# Mutating an antibody Fv against excisionase

The starting design is an antibody Fv whose heavy and light variable domains find no well-defined position on their target, excisionase. All structures and effects on binding described here are computed estimates that have not been tested by experiment.

Target sequence: MAQVIFNEEWVVEERLTARTGLDNRQIEKYRQGCWIEGVHFKRVSPSGEKTLRGITWYNYPKINQMIQDA

Starting design: VH: QVQLVQSGAEVKKPGSSVKVSCKASGGTLEFSAVSWVRQAPGQGLEYLGYIFVDADITNYNEKFKGRVTITADKSTSTAYMELSSLRSEDTAVYYCARKNLGSGSPNYNTMVWGQGTMVTVSS VL: DVVMTQSPLSLPVTLGQPASISCRSSQSLVDQFGVTWLNWFQQRPGQSPRRLIYKASNRASGVPDRFSGSGSGTDFTLKISRVEAEDVGVYYCMQKRGFPRTFGQGTKLEIK

In silico complex, binder last:
């Protein structure tokens, strides 16, 4: 039977911290460093305006793979 | 291509501590996980723990919890493993191994091992 | 801890013939996303270990295609299609599904 690999399950930061144990500073460091926008995280702005008010969503399966691959 | 160079062999007395270094050459430890594994003479491999270098997150095998400390110094691109309260059964070759976690880099998912450091514990 | 059991522990092989090494885990190595966290390592005499296979069936960079991995759940196999002299060494399976990561006992491959 073929193995199924889940590539996406987008969660907000609070859910990511609950599932991974990473805190806000650690998440920020990875987001600014080795995580790739569109792969590991994305920012969703409700208005589309040039503001910093968008909500960041995280691809939990991709982040979990990195942690498990450590 | 990154190479890992470990510190030299050590002979220690029971009850003392040892700190083994693992220096990245030809690169850095950015976006790395560094694992430590040991091998007693004539025996198999045993996992000690790892560090996510950039986040300074460690996880230790419970068997060694309280005696093992894993750290990294990004300015010198060097990881360390310290094992305290040494016993004769800690005699082993200690290896570091680096995994590249930097998604999108050409070296992503590569794994490189240090040459090993013999630690002998005897009275 | 997840127990990894290898067989055989000693494997004499004639040059040019196939070799097969079995590894069994005490628990499933498949995570909630369908990924199988099983690696194979080779350790040549006097050398550091080298990763051959990751996630059960993927060859690491630079590993010859005569090495292949297969298996599901708790039963895994490393195959060498035609054994060469440089394949002498000890082979370990390792699980990364649980913590601590654990290795099998090793399989010593020798040329007979």
């Amino acid at each position: 039977m073929a193995q199924v690999i889940f590539n996406e399950e987008w969660v907000v930061e609070e859910r990511l911290t609950a599932r991974t144990g990473l805190d806000n500073r650690q998440i920020e460091k990875y987001r600014q460093g080795c995580w790739i926008e569109g792969v590991h995280f994305k920012r969703v702005s409700p208005s589309g305006e040039k503001t910093l008010r968008g909500i960041t969503w995280y691809n939990y399966p991709k982040i979990n793979q990195m942690i498990q691959d450590a | 291509q990154v190479q890992l160079v470990q510190s030299g062999a050590e002979v220690k007395k029971p009850g003392s501590s040892v700190k083994v270094s693992c220096k990245a050459s030809g690169g850095t430890l950015e976006f790395s996980a560094v694992s430590w594994v040991r091998q007693a003479p004539g025996q198999g491999l045993e996992y000690l723990g790892y560090i996510f270098v950039d986040a300074d997150i460690t996880n230790y095998n419970e068997k060694f919890k309280g005696r093992v400390t894993i750290t990294a110094d990004k300015s010198t691109s060097t990881a360390y493993m310290e094992l305290s309260s040494l016993r004769s059964e800690d005699t082993a070759v200690y290896y570091c191994a680096r995994k590249n976690l930097g998604s999108g880099s050409p070296n992503y998912n590569t794994m490189v091992w240090g040459q090993g450091t013999m630690v002998t514990v005897s009275s | 801890d997840v127990v990894m059991t290898q067989s055989p522990l000693s494997l004499p092989v004639t040059l040019g013939q196939p070799a097969s090494i079995s590894c069994r885990s005490s628990q499933s190595l498949v995570d909630q996303f369908g990924v199988t966290w099983l690696n194979w390592f080779q350790q040549r005499p006097g050398q550091s270990p080298r990763r051959l296979i990751y996630k059960a069936s993927n060859r690491a960079s630079g590993v010859p295609d005569r090495f292949s991995g297969s298996g599901s759940g708790t039963d895994f196999t490393l195959k060498i299609s035609r054994v060469e002299a440089e394949d002498v060494g000890v082979y370990y399976c390792m699980q990364k599904r649980g913590f601590p990561r654990t290795f099998g006992q090793g399989t010593k491959l020798e040329i007979k």

The prefixes H: and L: mark the binder's heavy and light chains, and residues without a prefix belong to the target. Numbering runs sequentially along each chain. Each candidate adds one mutation to the baseline, the best design so far.

## L:G34K

The L:G34K candidate is predicted to bind about as well as the starting design. Lysine adds a long, positive side chain to CDR-L1, but neither version docks reliably, so no contacts can be assigned. The baseline stays.

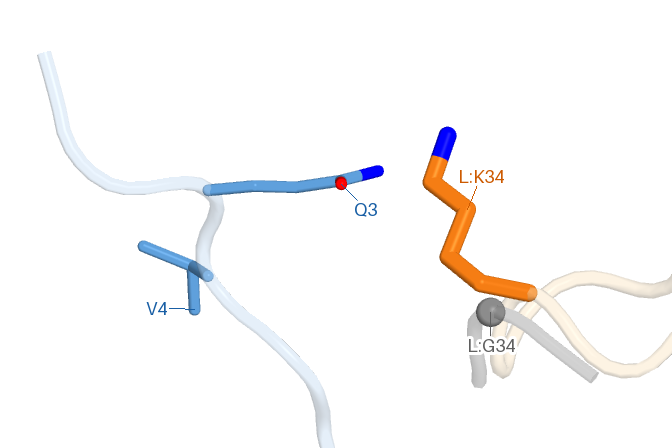
L:G34K is shown with Q3 and V4, the old side chain in gray, the new one in orange and target residues in blue. Here and below, any dashes link polar atoms that lie close in one sampled model; the description keeps to bonds found in a majority of the models.

## L:Q32E

L:Q32E is expected to keep the affinity of the baseline. This CDR-L1 mutation exchanges an amide for a negative carboxylate of similar size. The binder's placement remains uncertain, and glutamine is retained.

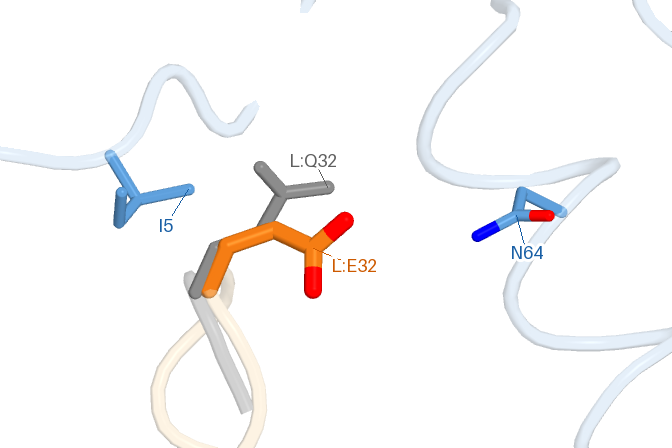
L:Q32E is shown with I5 and N64, the old binder superimposed on the new pose.

## L:Q32M

Judged against the baseline, L:Q32M confers no appreciable change in modeled binding. A flexible hydrophobic side chain settles the complex no better than the acid does at this position, and the mutation is set aside.

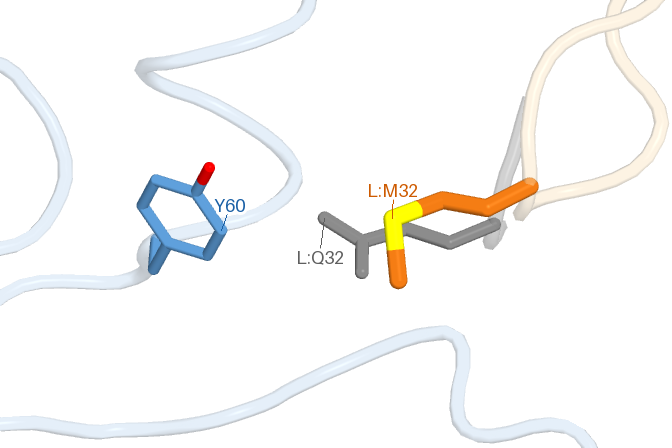
L:Q32M is shown with Y60.

## H:G104R

In the predictions, H:G104R looks like a large improvement. With glycine at this CDR-H3 position, the binder has no settled orientation. Arginine hydrogen-bonds to the backbone of R31, Q32 and W35 and lies against G33 and C34, where a target helix gives way to a loop.

Helix ends often expose carbonyl oxygens, which suit the hydrogen-bond donors of arginine, so the new side chain plausibly anchors the complex. This candidate becomes the baseline.

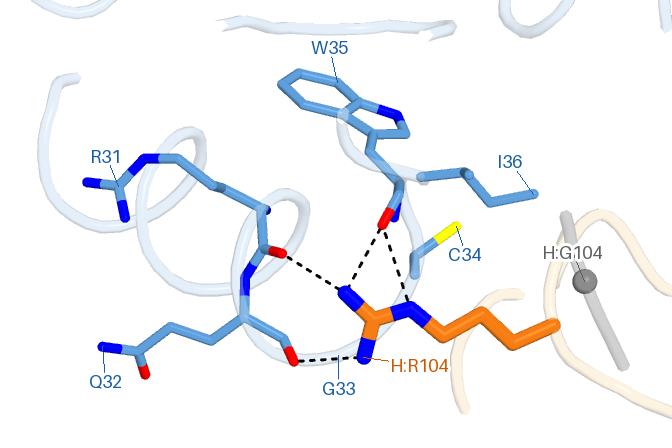
H:G104R is shown with R31 through I36, the old binder superimposed on the new pose.

## H:F52M

Relative to the baseline, H:F52M is predicted to bind better. In CDR-H2, methionine touches I67 and A70 just as phenylalanine does, while nearby H:A55 gains contact with Y30. The flexible chain may preserve the hydrophobic packing while letting the loop settle more comfortably than a rigid ring allows. The mutation is carried forward.

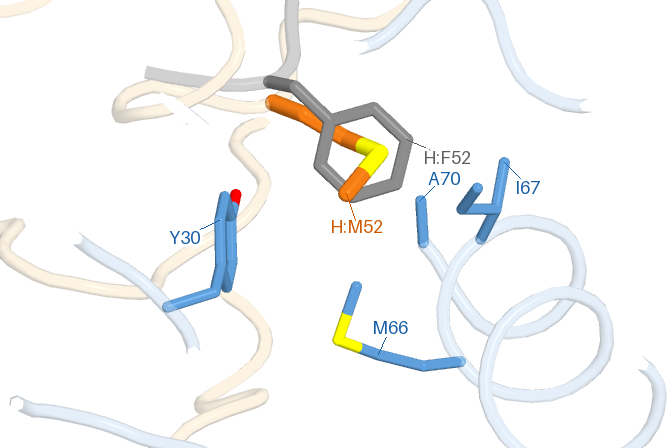
H:F52M is shown with Y30, M66, I67 and A70.

## H:A33M

The H:A33M candidate is predicted to bind far worse than the baseline. Either residue at this CDR-H1 position touches A70, but with methionine, H:Y50 and H:M52 lose A70 and H:F31 loses Y30. A new H:E30 salt bridge to K29 and contact between H:M52 and Y30 do not compensate. The larger side chain seems to crowd its neighbors out of place, and alanine stays.

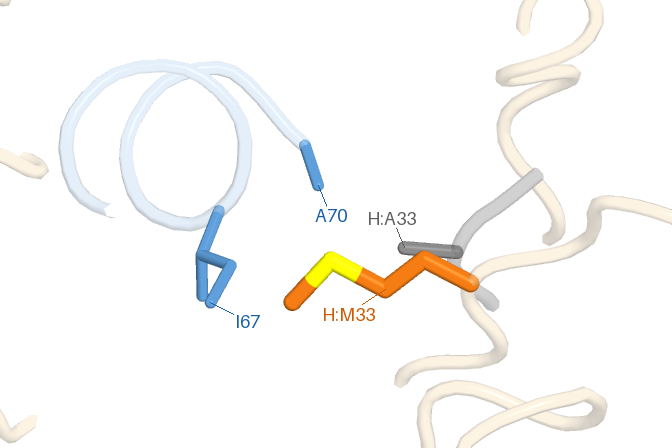
H:A33M is shown with I67 and A70.

## H:S103N

H:S103N is expected to match the baseline in affinity. Serine in CDR-H3 rests on I36, and asparagine extends that contact to C34 and H40. The broader contact brings no evident benefit, perhaps because taking water away from an amide has a cost. Serine is retained.

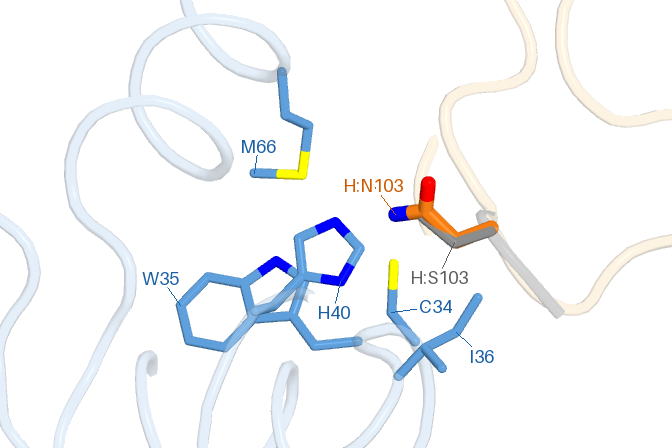
H:S103N is shown with C34, W35, I36, H40 and M66.

## H:R104H

Compared with the baseline, H:R104H diminishes predicted binding. Histidine keeps the hydrogen bonds to the Q32 and W35 backbone and the contact with G33, but gives up R31 and C34. Elsewhere, H:L101 loses A70 and L:F33 loses N64. The shorter, mostly neutral ring probably cannot span the helix end as arginine does, and the baseline stands.

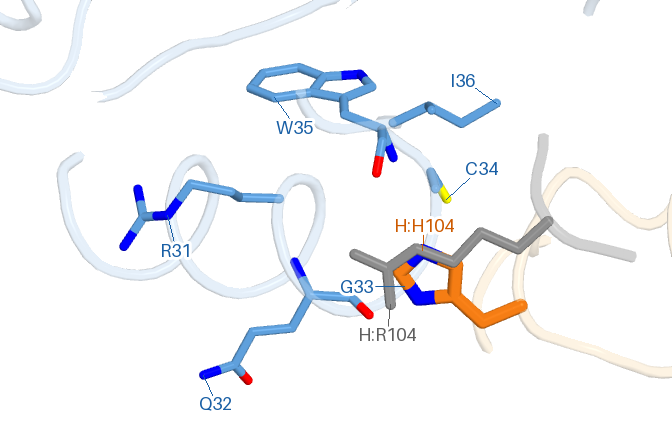
H:R104H is shown with R31 through I36.

## L:R97D

As modeled, L:R97D looks like a wash. Both side chains at this CDR-L3 position only graze Q68, which may explain why reversing the charge matters so little. H:E30 gains a salt bridge to K29 and H:I57 meets I67, without net benefit. The mutation is not kept.

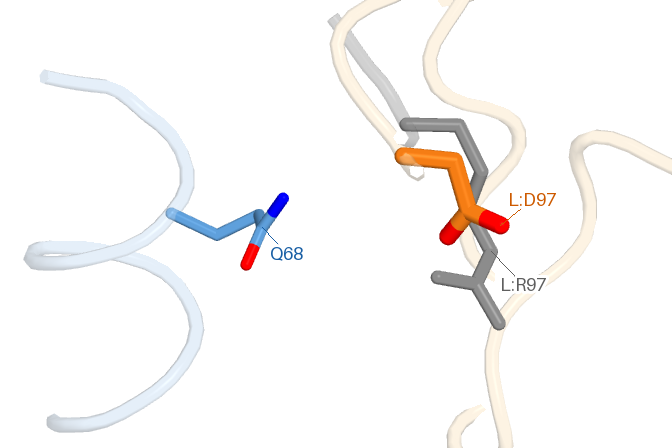
L:R97D is shown with Q68.

## H:D54A

Relative to the baseline, H:D54A is computed to bind better. Aspartate in CDR-H2 lies against K29 and Y30, whereas alanine touches only Y30. Hydrogen bonds from H:K99 to the D69 backbone and from L:K96 to the A70 backbone also disappear, so the contacts alone do not explain the gain.

One possibility is that aspartate, which forms no salt bridge with K29, pays to bury its charge beside an aromatic ring, a cost that a methyl group avoids. This candidate becomes the baseline.

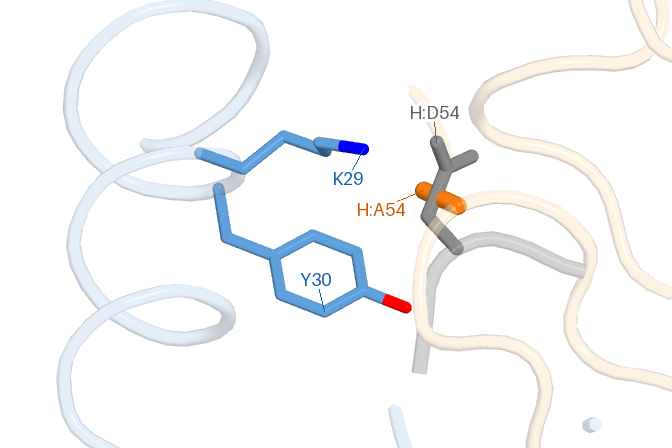
H:D54A is shown with K29 and Y30.

## H:S103A

The H:S103A candidate and the baseline are predicted to bind about equally. Alanine rests on I36 as serine does, suggesting that the hydroxyl is dispensable. L:K55 loses its hydrogen bond to Q65 at no apparent cost. The baseline keeps serine.

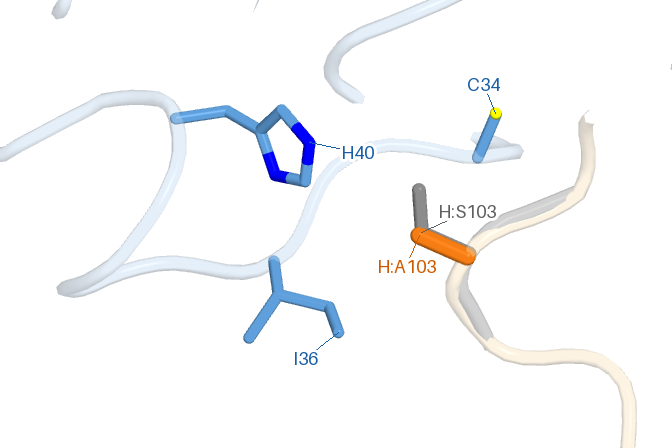
H:S103A is shown with C34, I36 and H40.

## H:G102N

H:G102N is expected to leave affinity near that of the baseline. Glycine in CDR-H3 only brushes C34, while asparagine makes fuller contact with it. There appears to be room for this polar side chain but no advantage to it, and glycine stays.

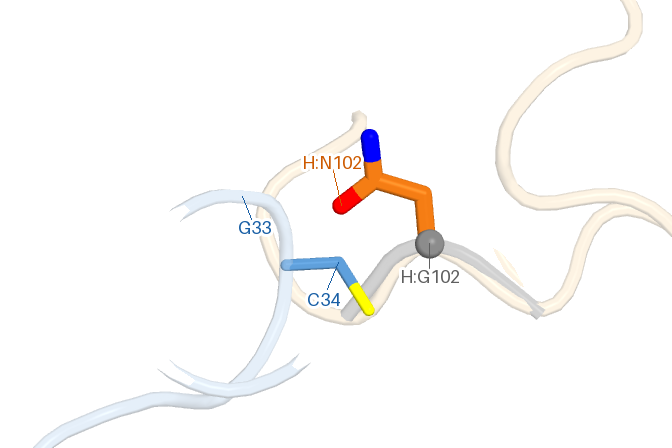
H:G102N is shown with G33 and C34.

## L:V35N

Judged against the baseline, L:V35N leaves predicted binding essentially unchanged. Valine in CDR-L1 has no consistent contact with the target, and asparagine just reaches Q65. The position seems peripheral, and the mutation is set aside.

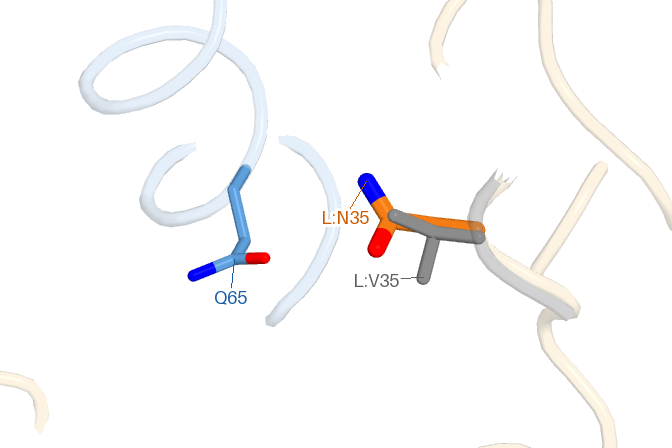
L:V35N is shown with Q65.

## H:F31E

In the predictions, H:F31E looks like a large step backward. Phenylalanine in CDR-H1 covers K29, Y30, G33 and C34, of which glutamate keeps only C34. H:L101 also comes away from M66, D69 and A70.

H:E30 gains a salt bridge to K29, H:I57 meets L22 and H:K99 hydrogen-bonds to the D69 backbone, but these do not offset the losses. A carboxylate is probably a poor substitute for the ring's broad nonpolar face, and phenylalanine is retained.

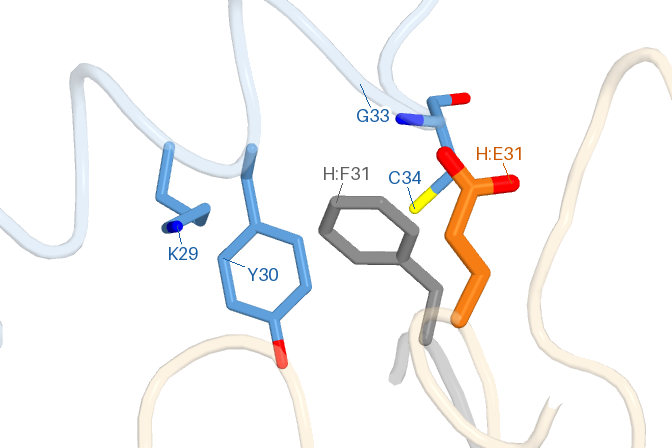
H:F31E is shown with K29, Y30, G33 and C34.

## L:K55L

Relative to the baseline, L:K55L is predicted to bind about the same. Lysine in CDR-L2 lies against Q65 and hydrogen-bonds to it, while leucine scarcely reaches it. The bond may be worth little because water can satisfy both partners. The baseline is unchanged.

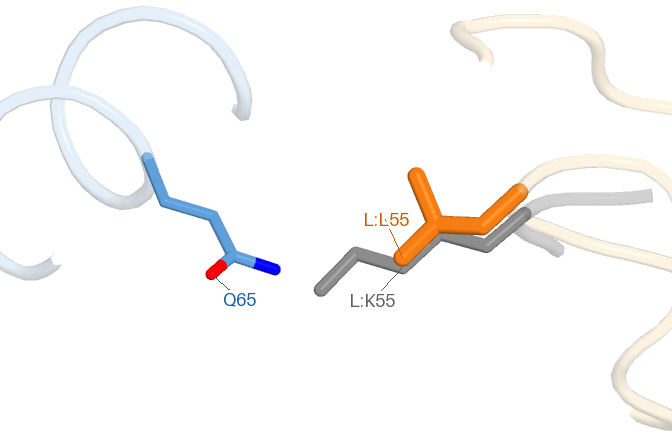
L:K55L is shown with Q65.

## H:G102L

The H:G102L candidate is predicted to bind far worse than the baseline. Leucine presses against G33, whereas glycine only skims C34. H:F31 loses Y30 and H:L101 loses M66 and D69, although H:M52 picks up Y30 and M66 and H:E30 forms a salt bridge with K29. Since asparagine is tolerated here, the likely problem is leucine's greater, nonpolar bulk rather than a strict need for glycine. The mutation is rejected.

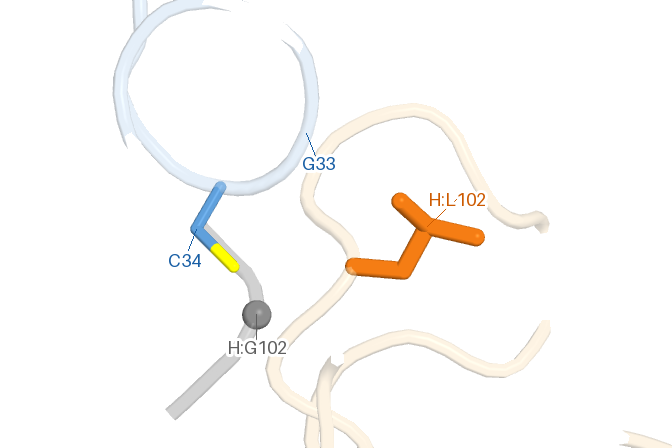
H:G102L is shown with G33 and C34.

## The design with H:G104R, H:F52M and H:D54A

The best design in the series carries these three mutations. It is predicted to bind far better than the start, and its interface is modeled with confidence.

Final design: VH: QVQLVQSGAEVKKPGSSVKVSCKASGGTLEFSAVSWVRQAPGQGLEYLGYIMVAADITNYNEKFKGRVTITADKSTSTAYMELSSLRSEDTAVYYCARKNLGSRSPNYNTMVWGQGTMVTVSS VL: DVVMTQSPLSLPVTLGQPASISCRSSQSLVDQFGVTWLNWFQQRPGQSPRRLIYKASNRASGVPDRFSGSGSGTDFTLKISRVEAEDVGVYYCMQKRGFPRTFGQGTKLEIK

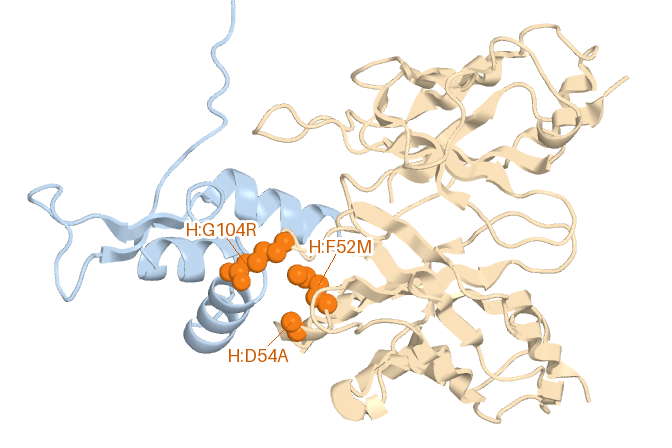
The whole final complex is shown with the target in pale blue, the binder in pale orange and side chains that differ from the start as orange spheres.

## What excisionase wants from a binder

The predictions favor a long hydrogen-bond donor, H:R104, at the exposed backbone of R31, Q32 and W35, together with an aromatic face, H:F31, across K29, Y30, G33 and C34. Beside Y30, small, nonpolar H:A54 is preferred to an acid. Around M66, I67 and A70, the favored arrangement is hydrophobic packing by flexible H:M52, small H:A33, H:Y50 and H:L101.

The modeled interface also places L:F33 against Y60, P61 and N64, and L:W37 against Q65, Q68 and D69. H:K99 and L:K96 form salt bridges with D69, and L:R101 hydrogen-bonds to the backbone of Q68 and A70. These contacts suggest a role for aromatic and positive side chains, although no candidate tests them directly.

The predictions argue against bulky replacements for H:A33 or H:G102, an acid in place of H:F31, and shortening H:R104 to histidine. The substitutions tried at H:S103, L:V35, L:K55 and L:R97 make little difference. An added contact is a poor guide by itself, since no candidate that gains the salt bridge between H:E30 and K29 improves. The favored designs keep the arginine at the helix end and leave the packing of H:F31, H:M52 and H:L101 intact.